# Design review: a nanobody against Lachancea LALA0S10e01420g1_1

Target, LALA0S10e01420g1_1: MESNPCFISLIDHNDRPLLIHVAKSENQDIDSVFKFNTFSNISLDYFGSDLYEWMNTSQKGRDIKDLFQLEGVSVYGKLIKQTSLKIVVGFWSKTDHSDETLENVFNDISRLYIRCKFNPFSNSDEDLIEQLQKKFDERF

Starting nanobody, numbered sequentially along the chain: QVQLQESGGGLVQAGGSLRLSCAASGSIRGFLFMTWYRQAPGKQREWVATMINPTNILYASSVEGRFTLSRDNAKNTVYLQMNSLKPEDTAVYYCNLFGLYEGYWGQGTQVTVSS

All structures and outcomes here are computed predictions, with no experimental measurement behind them.

## Trial 1: Asn53Asp and Tyr101Asp

With Asn53Asp in CDR2 and Tyr101Asp in CDR3, predicted binding fell sharply from that of the starting design, the first reference. Binder Asn53 had hydrogen-bonded to target Gln133, and Tyr101 had lain against target Asn41 and Leu44. The variant had no reliable pose. Placing a carboxylate beside a leucine may have been costly, but the two substitutions could not be separated.

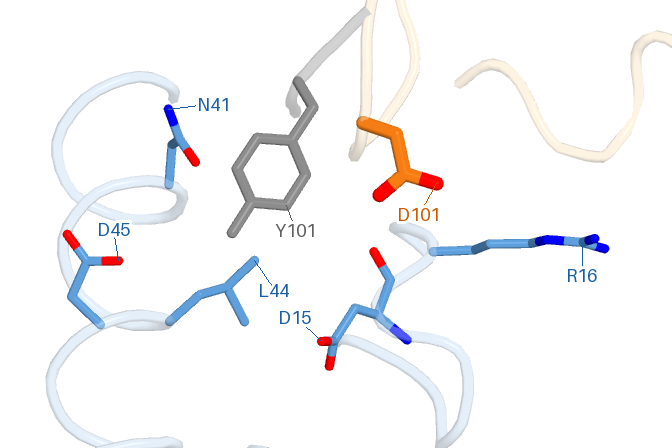
Tyr101Asp laid onto the earlier pose, with the old side chain gray, the new one orange and target residues, including Asn41, Leu44 and Asp45, blue. These views use one predicted model apiece and draw its polar contacts as dashes; the text follows the consensus of the predictions, so the two can differ.

## Trial 2: Phe33Tyr and Asn56Ser

Upon Phe33Tyr and Asn56Ser, the complex was predicted to form far less readily. Phe33, in CDR1, had packed against target Ile20, Val33, Phe34 and Asn37, a mostly nonpolar patch where a hydroxyl might be hard to bury. Asn56, in CDR2, had hydrogen-bonded to target Gln28 and the Asn27 backbone, which a shorter serine might not reach. No dependable pose emerged to test either idea.

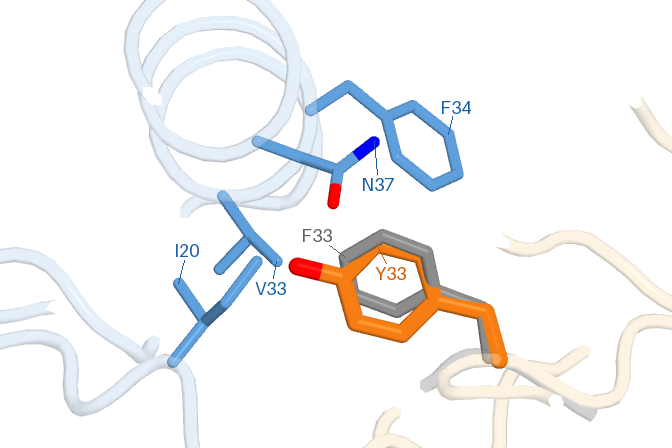
Phe33Tyr with target Ile20, Val33, Phe34 and Asn37.

## Trial 3: Gly99Phe

Relative to the reference, Gly99Phe was predicted to bind worse. The backbone of Gly99, in CDR3, had hydrogen-bonded to target Asn37. Phenylalanine lost that bond and only grazed target Asn41, suggesting that a close backbone approach was worth more here than a large side chain.

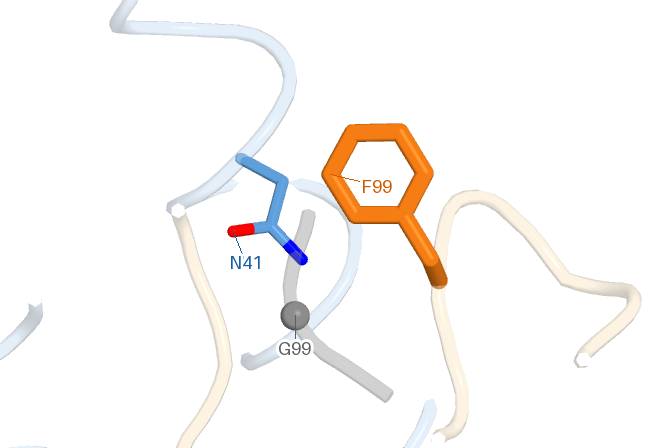
Gly99Phe near target Asn41, with the old binder laid onto the new pose.

## Trial 4: Arg29Lys and Phe33Ser

The CDR1 pair Arg29Lys and Phe33Ser was strongly unfavorable for predicted binding. Binder Arg29 had formed a salt bridge with target Asp125, and lysine kept the necessary charge. Serine, however, removed the ring that had covered target Val33 and Phe34. That seemed the likelier cause, although neither change was isolated and the variant could not be placed with confidence.

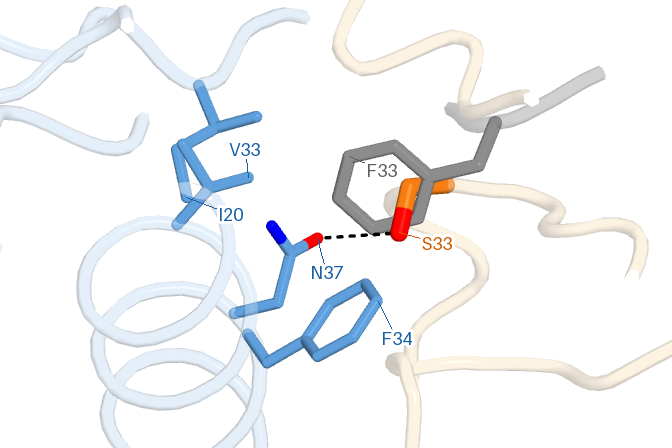
Phe33Ser with target Ile20, Val33, Phe34 and Asn37.

## Trial 5: Gly30Met and Phe33Tyr

The variant carrying Gly30Met and Phe33Tyr had lower predicted affinity than the reference. Binder Gly30, in CDR1, had only brushed target Pro17, whereas methionine reached Ile129. Tyr33 kept target Val33, Phe34 and Asn37 but not Ile20.

Elsewhere, binder Tyr101 gained contact with target Asp15, but binder Asn56 stopped packing on Asn27, and the hydrogen bonds from binder Thr55 to Asp137 and binder Asn73 to Glu126 disappeared. These scattered losses suggested that the added bulk had shifted the whole binder.

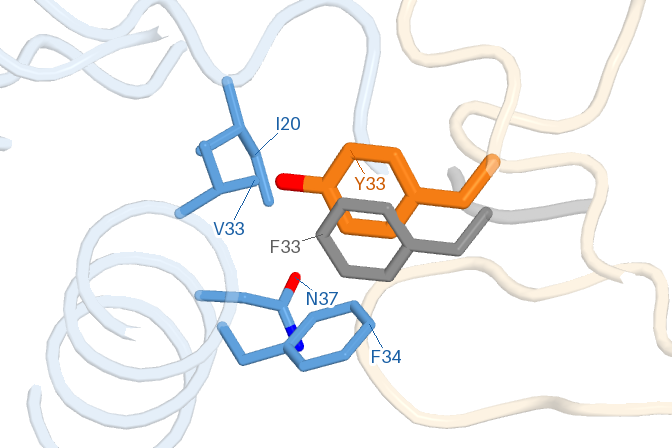
Phe33Tyr with target Ile20, Val33, Phe34 and Asn37.

## Trial 6: Phe33Trp and Pro54Ile

Introduced together, Phe33Trp and Pro54Ile greatly loosened predicted binding, and no credible pose remained. Tryptophan may have been too large for the patch around target Val33 and Phe34. Binder Pro54 had made no consistent target contact, but replacing it removed a backbone constraint that may have shaped CDR2. Either change could have been responsible.

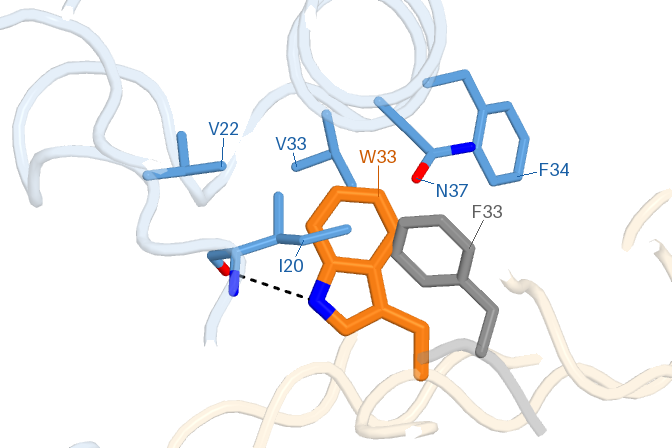
Phe33Trp with target Ile20, Val22, Val33, Phe34 and Asn37.

## Trial 7: Asn56Arg

With Asn56Arg alone, predicted binding rose sharply, and the variant became the reference. Arginine gave up the hydrogen bonds to target Asn27 and Gln28 and simply packed against Asn27. Binder Pro54 settled onto Ile129 and Gln133 in a target helix. Meanwhile, binder Phe33 left Ile20, Asn53 stopped packing on Gln133, and Thr55 lost its bond to Asp137.

The contacts did not readily explain so large a gain. CDR2 may have been seated better, or the positive charge may have suited this acidic part of the target.

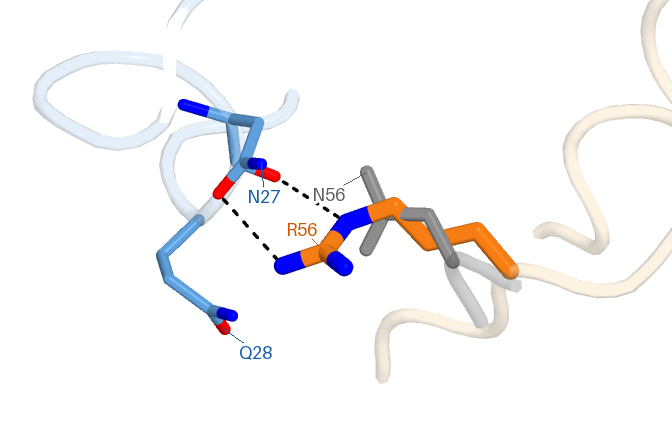
Asn56Arg with target Asn27 and Gln28.

## Trial 8: Leu58Tyr

Upon Leu58Tyr in CDR2, the complex was predicted to form less readily than the Arg56 reference. Leucine had packed against target Gln28 and Ile30. Tyrosine kept Ile30 and traded Gln28 for a hydrogen bond to the Asn27 backbone. Binder Arg56 left Asn27 for a salt bridge with target Asp137, and binder Ile52 gained contact with Ile30. These exchanges looked reasonable and did not account for the decline.

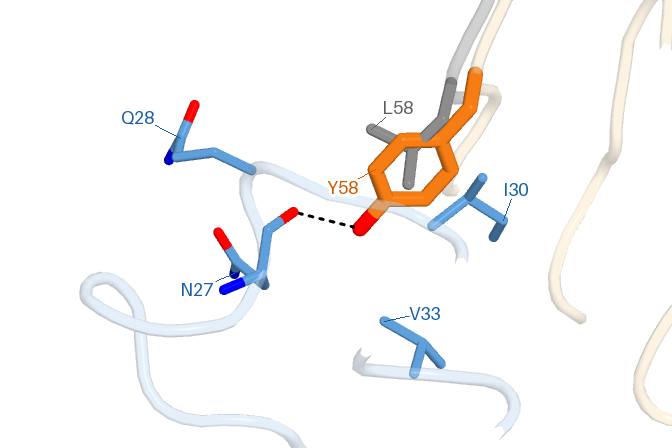
Leu58Tyr with target Asn27, Gln28, Ile30 and Val33.

## Trial 9: Arg56Met and Leu100Asp

Relative to the reference, Arg56Met with Leu100Asp was predicted to bind far worse and gave no trustworthy pose. Leu100, in CDR3, had nestled among target Ile11, Pro17, Ser40, Asn41 and Leu44, with a backbone hydrogen bond to Asn41. Burying aspartate among these largely nonpolar neighbors would probably be costly. Methionine also removed the charge of binder Arg56, so the cause remained unresolved.

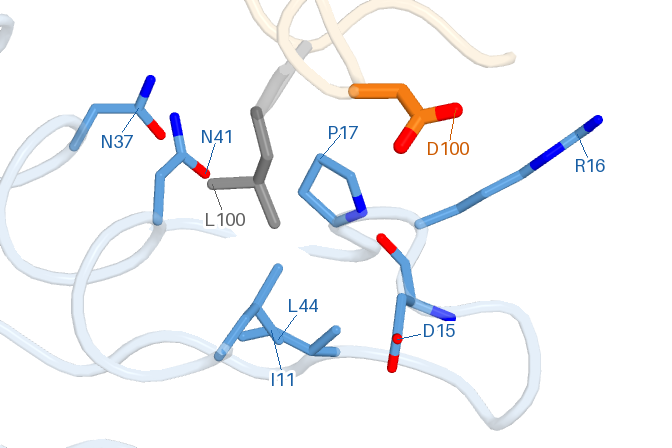
Leu100Asp with target residues including Ile11, Pro17, Asn41 and Leu44.

## Trial 10: Leu58Phe and Tyr101Gly

Leu58Phe with Tyr101Gly was unfavorable for predicted binding. Binder Phe58 touched target Gln28 and Ile30 just as leucine had, gaining no new partner. Gly101 gave up the tyrosine's packing on target Leu44 and scarcely reached Asn41, while binder Arg56 lost Asn27. Packing thus appeared to be lost without compensation.

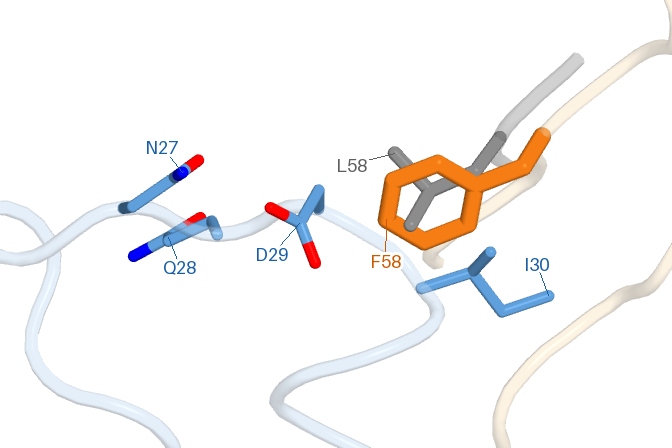
Leu58Phe with target Asn27, Gln28, Asp29 and Ile30.

## Trial 11: Thr35Leu

Thr35Leu, in CDR1, greatly reduced predicted affinity. Threonine had made only glancing contact with target Phe34, and the leucine variant had no reliable pose. Although leucine suits an aromatic neighbor chemically, its extra length may have crowded the interface or the nanobody's own loops.

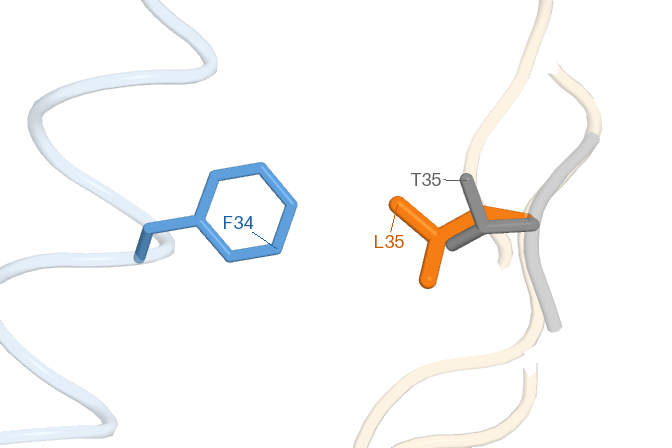
Thr35Leu with target Phe34.

## Trial 12: Leu58Tyr and Leu100Phe

Introduced into the reference, Leu58Tyr and Leu100Phe tightened predicted binding, and both were carried forward. Binder Tyr58 again hydrogen-bonded to the target Asn27 backbone, and it packed on Ile30 and Val33. Phe100 kept the leucine's packing partners and added target Asn37, though the backbone bond to Asn41 was lost. Binder Phe98 gained target Phe34, while Arg56 left Asn27.

Since Leu58Tyr alone had been unfavorable, Phe100 made the difference, plausibly by filling its pocket more completely.

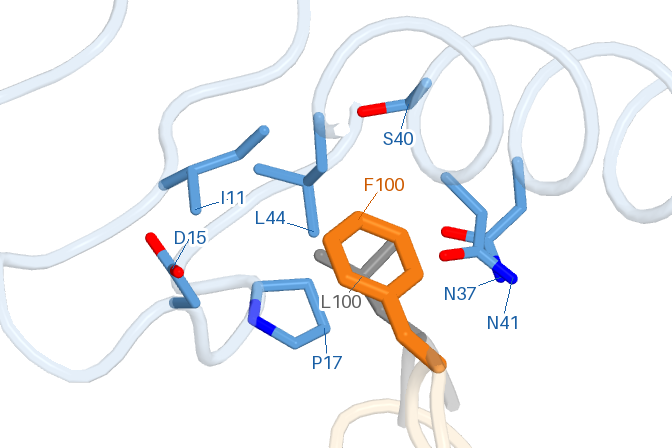
Leu100Phe with target residues including Ile11, Pro17, Asn37, Ser40, Asn41 and Leu44.

## Trial 13: Thr55Gly and Tyr101Gly

With Thr55Gly and Tyr101Gly, predicted binding rose, and this variant became the reference. In CDR2, Thr55 had been hydrogen-bonding to target Gln133, whereas glycine made no lasting contact. Binder Tyr101 by now only skimmed target Asn41, as did its replacement. Unlike in trial 10, it had no packing on Leu44 to lose. The contacts did not explain the gain, though either glycine might have relieved strain in its loop.

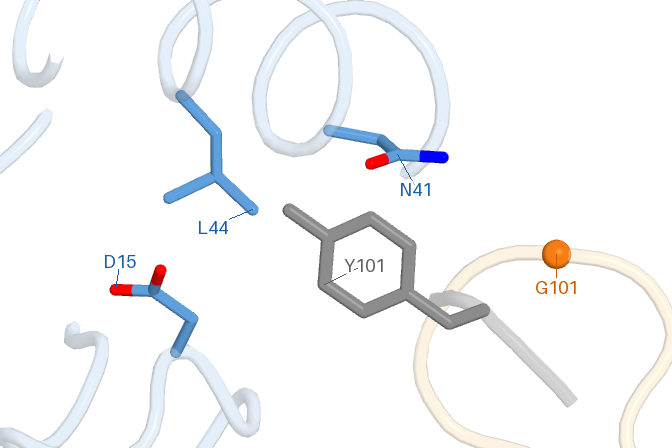
Tyr101Gly with target Asp15, Asn41 and Leu44.

## Trial 14: Phe100Lys

Upon Phe100Lys, the complex was predicted to form far less readily, and no convincing pose was found. The ring had filled the pocket lined by target Ile11, Pro17 and Leu44. Lysine offered less nonpolar surface and a charge that is costly to bury. Together with the Asp100 variant, this suggested that the pocket suited neither charge.

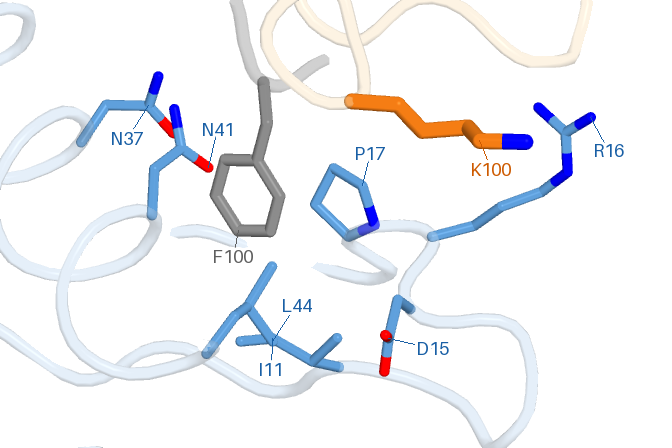
Phe100Lys with target residues including Ile11, Pro17, Asn41 and Leu44.

## Trial 15: Arg29Lys

Relative to the reference, Arg29Lys was predicted to bind about the same, and it was not retained. Binder Arg29 had by this stage formed its salt bridge with target Glu126. Lysine packed there without the bridge, and binder Tyr58 gained contact with target Asp29. The bridge therefore seemed dispensable. This also pointed toward Phe33Ser as the problem in trial 4, albeit in a different background.

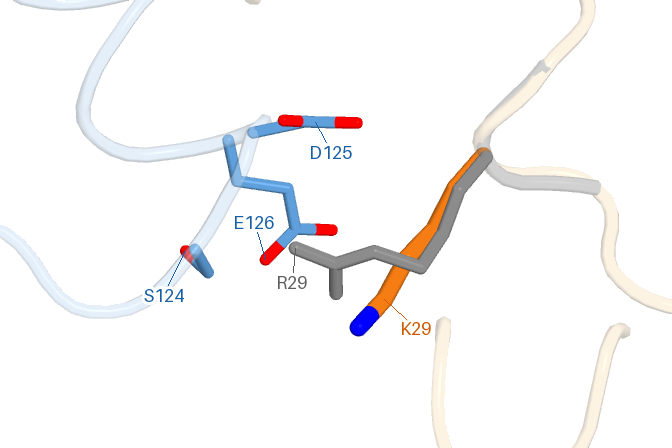
Arg29Lys with target Ser124, Asp125 and Glu126.

## Trial 16: Phe98Tyr and Gly99Ala

The CDR3 pair Phe98Tyr and Gly99Ala was strongly unfavorable for predicted binding. Binder Tyr98 lost the packing on target Phe34 and barely reached Asn37. Ala99 lost the backbone hydrogen bond to Asn37 and only brushed target Pro17, while binder Leu32 came away from target Leu19. As with Gly99Phe, a side chain at position 99 may have displaced the backbone, though the new hydroxyl could also have contributed.

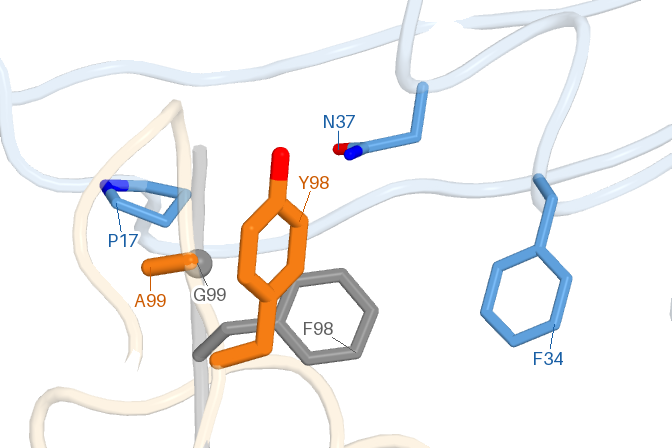
Phe98Tyr and Gly99Ala with target Pro17, Phe34 and Asn37.

## Trial 17: Pro54Ser and Tyr58Phe

The variant carrying Pro54Ser and Tyr58Phe had far lower predicted affinity. Binder Pro54 had packed along target Ile129, Glu130 and Gln133, but serine kept only Gln133, adding a hydrogen bond to it. Phe58 lost the bond to the target Asn27 backbone and lay against Asp29, Ile30 and Val33.

Binder Asn53 gained a bond to the target Leu18 backbone, and Phe100 reached target Arg16. However, binder Leu32, Thr50 and Ile52 lost Leu19, Phe34 and Val33, respectively, suggesting a shift away from the nonpolar center of the site.

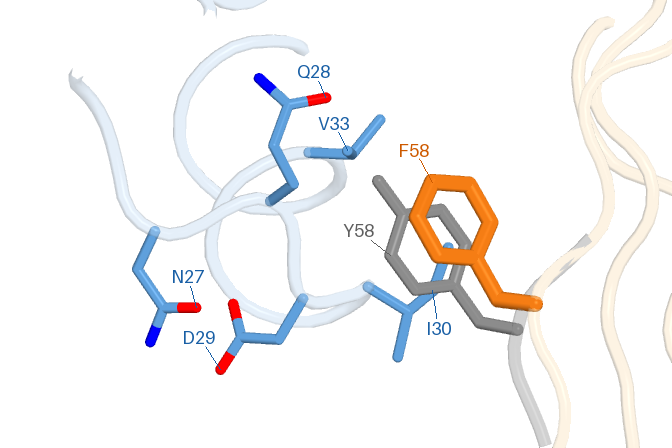
Tyr58Phe with target Asn27, Gln28, Asp29, Ile30 and Val33.

## Trial 18: Tyr58Phe

Introduced alone, Tyr58Phe greatly loosened predicted binding and left no dependable pose. Only the hydroxyl had been removed, so its hydrogen bond to the target Asn27 backbone was probably an important anchor in this background. The substitution could by itself have explained trial 17, leaving the effect of Pro54Ser unknown.

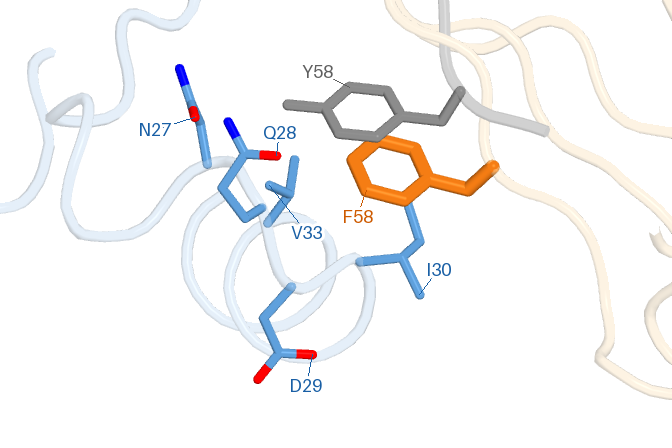
Tyr58Phe with target Asn27, Gln28, Asp29, Ile30 and Val33.

## The best design and what the target favors

The best design came from trial 13 and carried Thr55Gly, Asn56Arg, Leu58Tyr, Leu100Phe and Tyr101Gly. It was predicted to bind far better than the starting nanobody, with a confidently modelled interface.

Final sequence: QVQLQESGGGLVQAGGSLRLSCAASGSIRGFLFMTWYRQAPGKQREWVATMINPGRIYYASSVEGRFTLSRDNAKNTVYLQMNSLKPEDTAVYYCNLFGFGEGYWGQGTQVTVSS

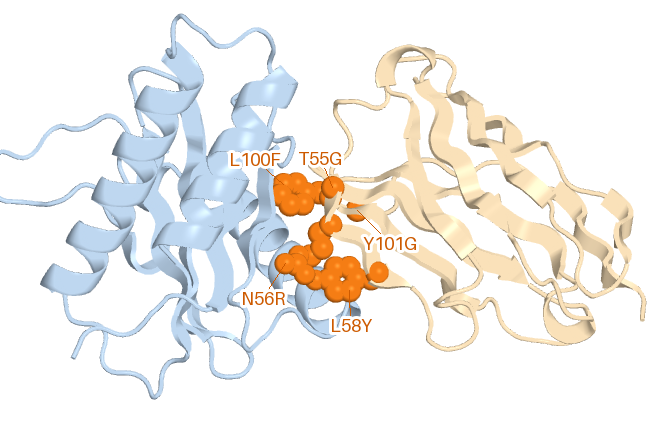
The final complex, with the target pale blue, the binder pale orange and side chains that differ from the start as orange spheres.

The predictions favored nonpolar coverage of the target's helical stretch from Ile30 to Leu44. Binder Trp47 and Thr50 met Ile30, Ile52 met Val33, and Phe33 and Phe98 met Phe34. Beside them, binder Leu32 covered target Pro17, Leu19 and Ile20. Position 100 did best with phenylalanine in the pocket by target Ile11, Pro17 and Leu44, while position 99 favored glycine, its backbone bonded to target Asn37.

Around the edges, the models favored tyrosine at binder position 58 for the target Asn27 backbone, but only once Phe100 was present. Binder Pro54 packed on the helix bearing Ile129, and framework Asn73 bonded to target Glu126. Arginine was favored at position 56 despite having no steady contact in the final model, as was the glycine pair at 55 and 101. Position 29 accepted arginine or lysine.

The predictions argued against charge at binder position 100, a side chain at 99, leucine at 35 and removal of the Tyr58 hydroxyl. Every variant replacing Phe33 also fared worse, though each carried a second substitution. Added hydrogen bonds and salt bridges did not reliably improve predicted binding, and a substitution's value could depend on the residues that accompanied it.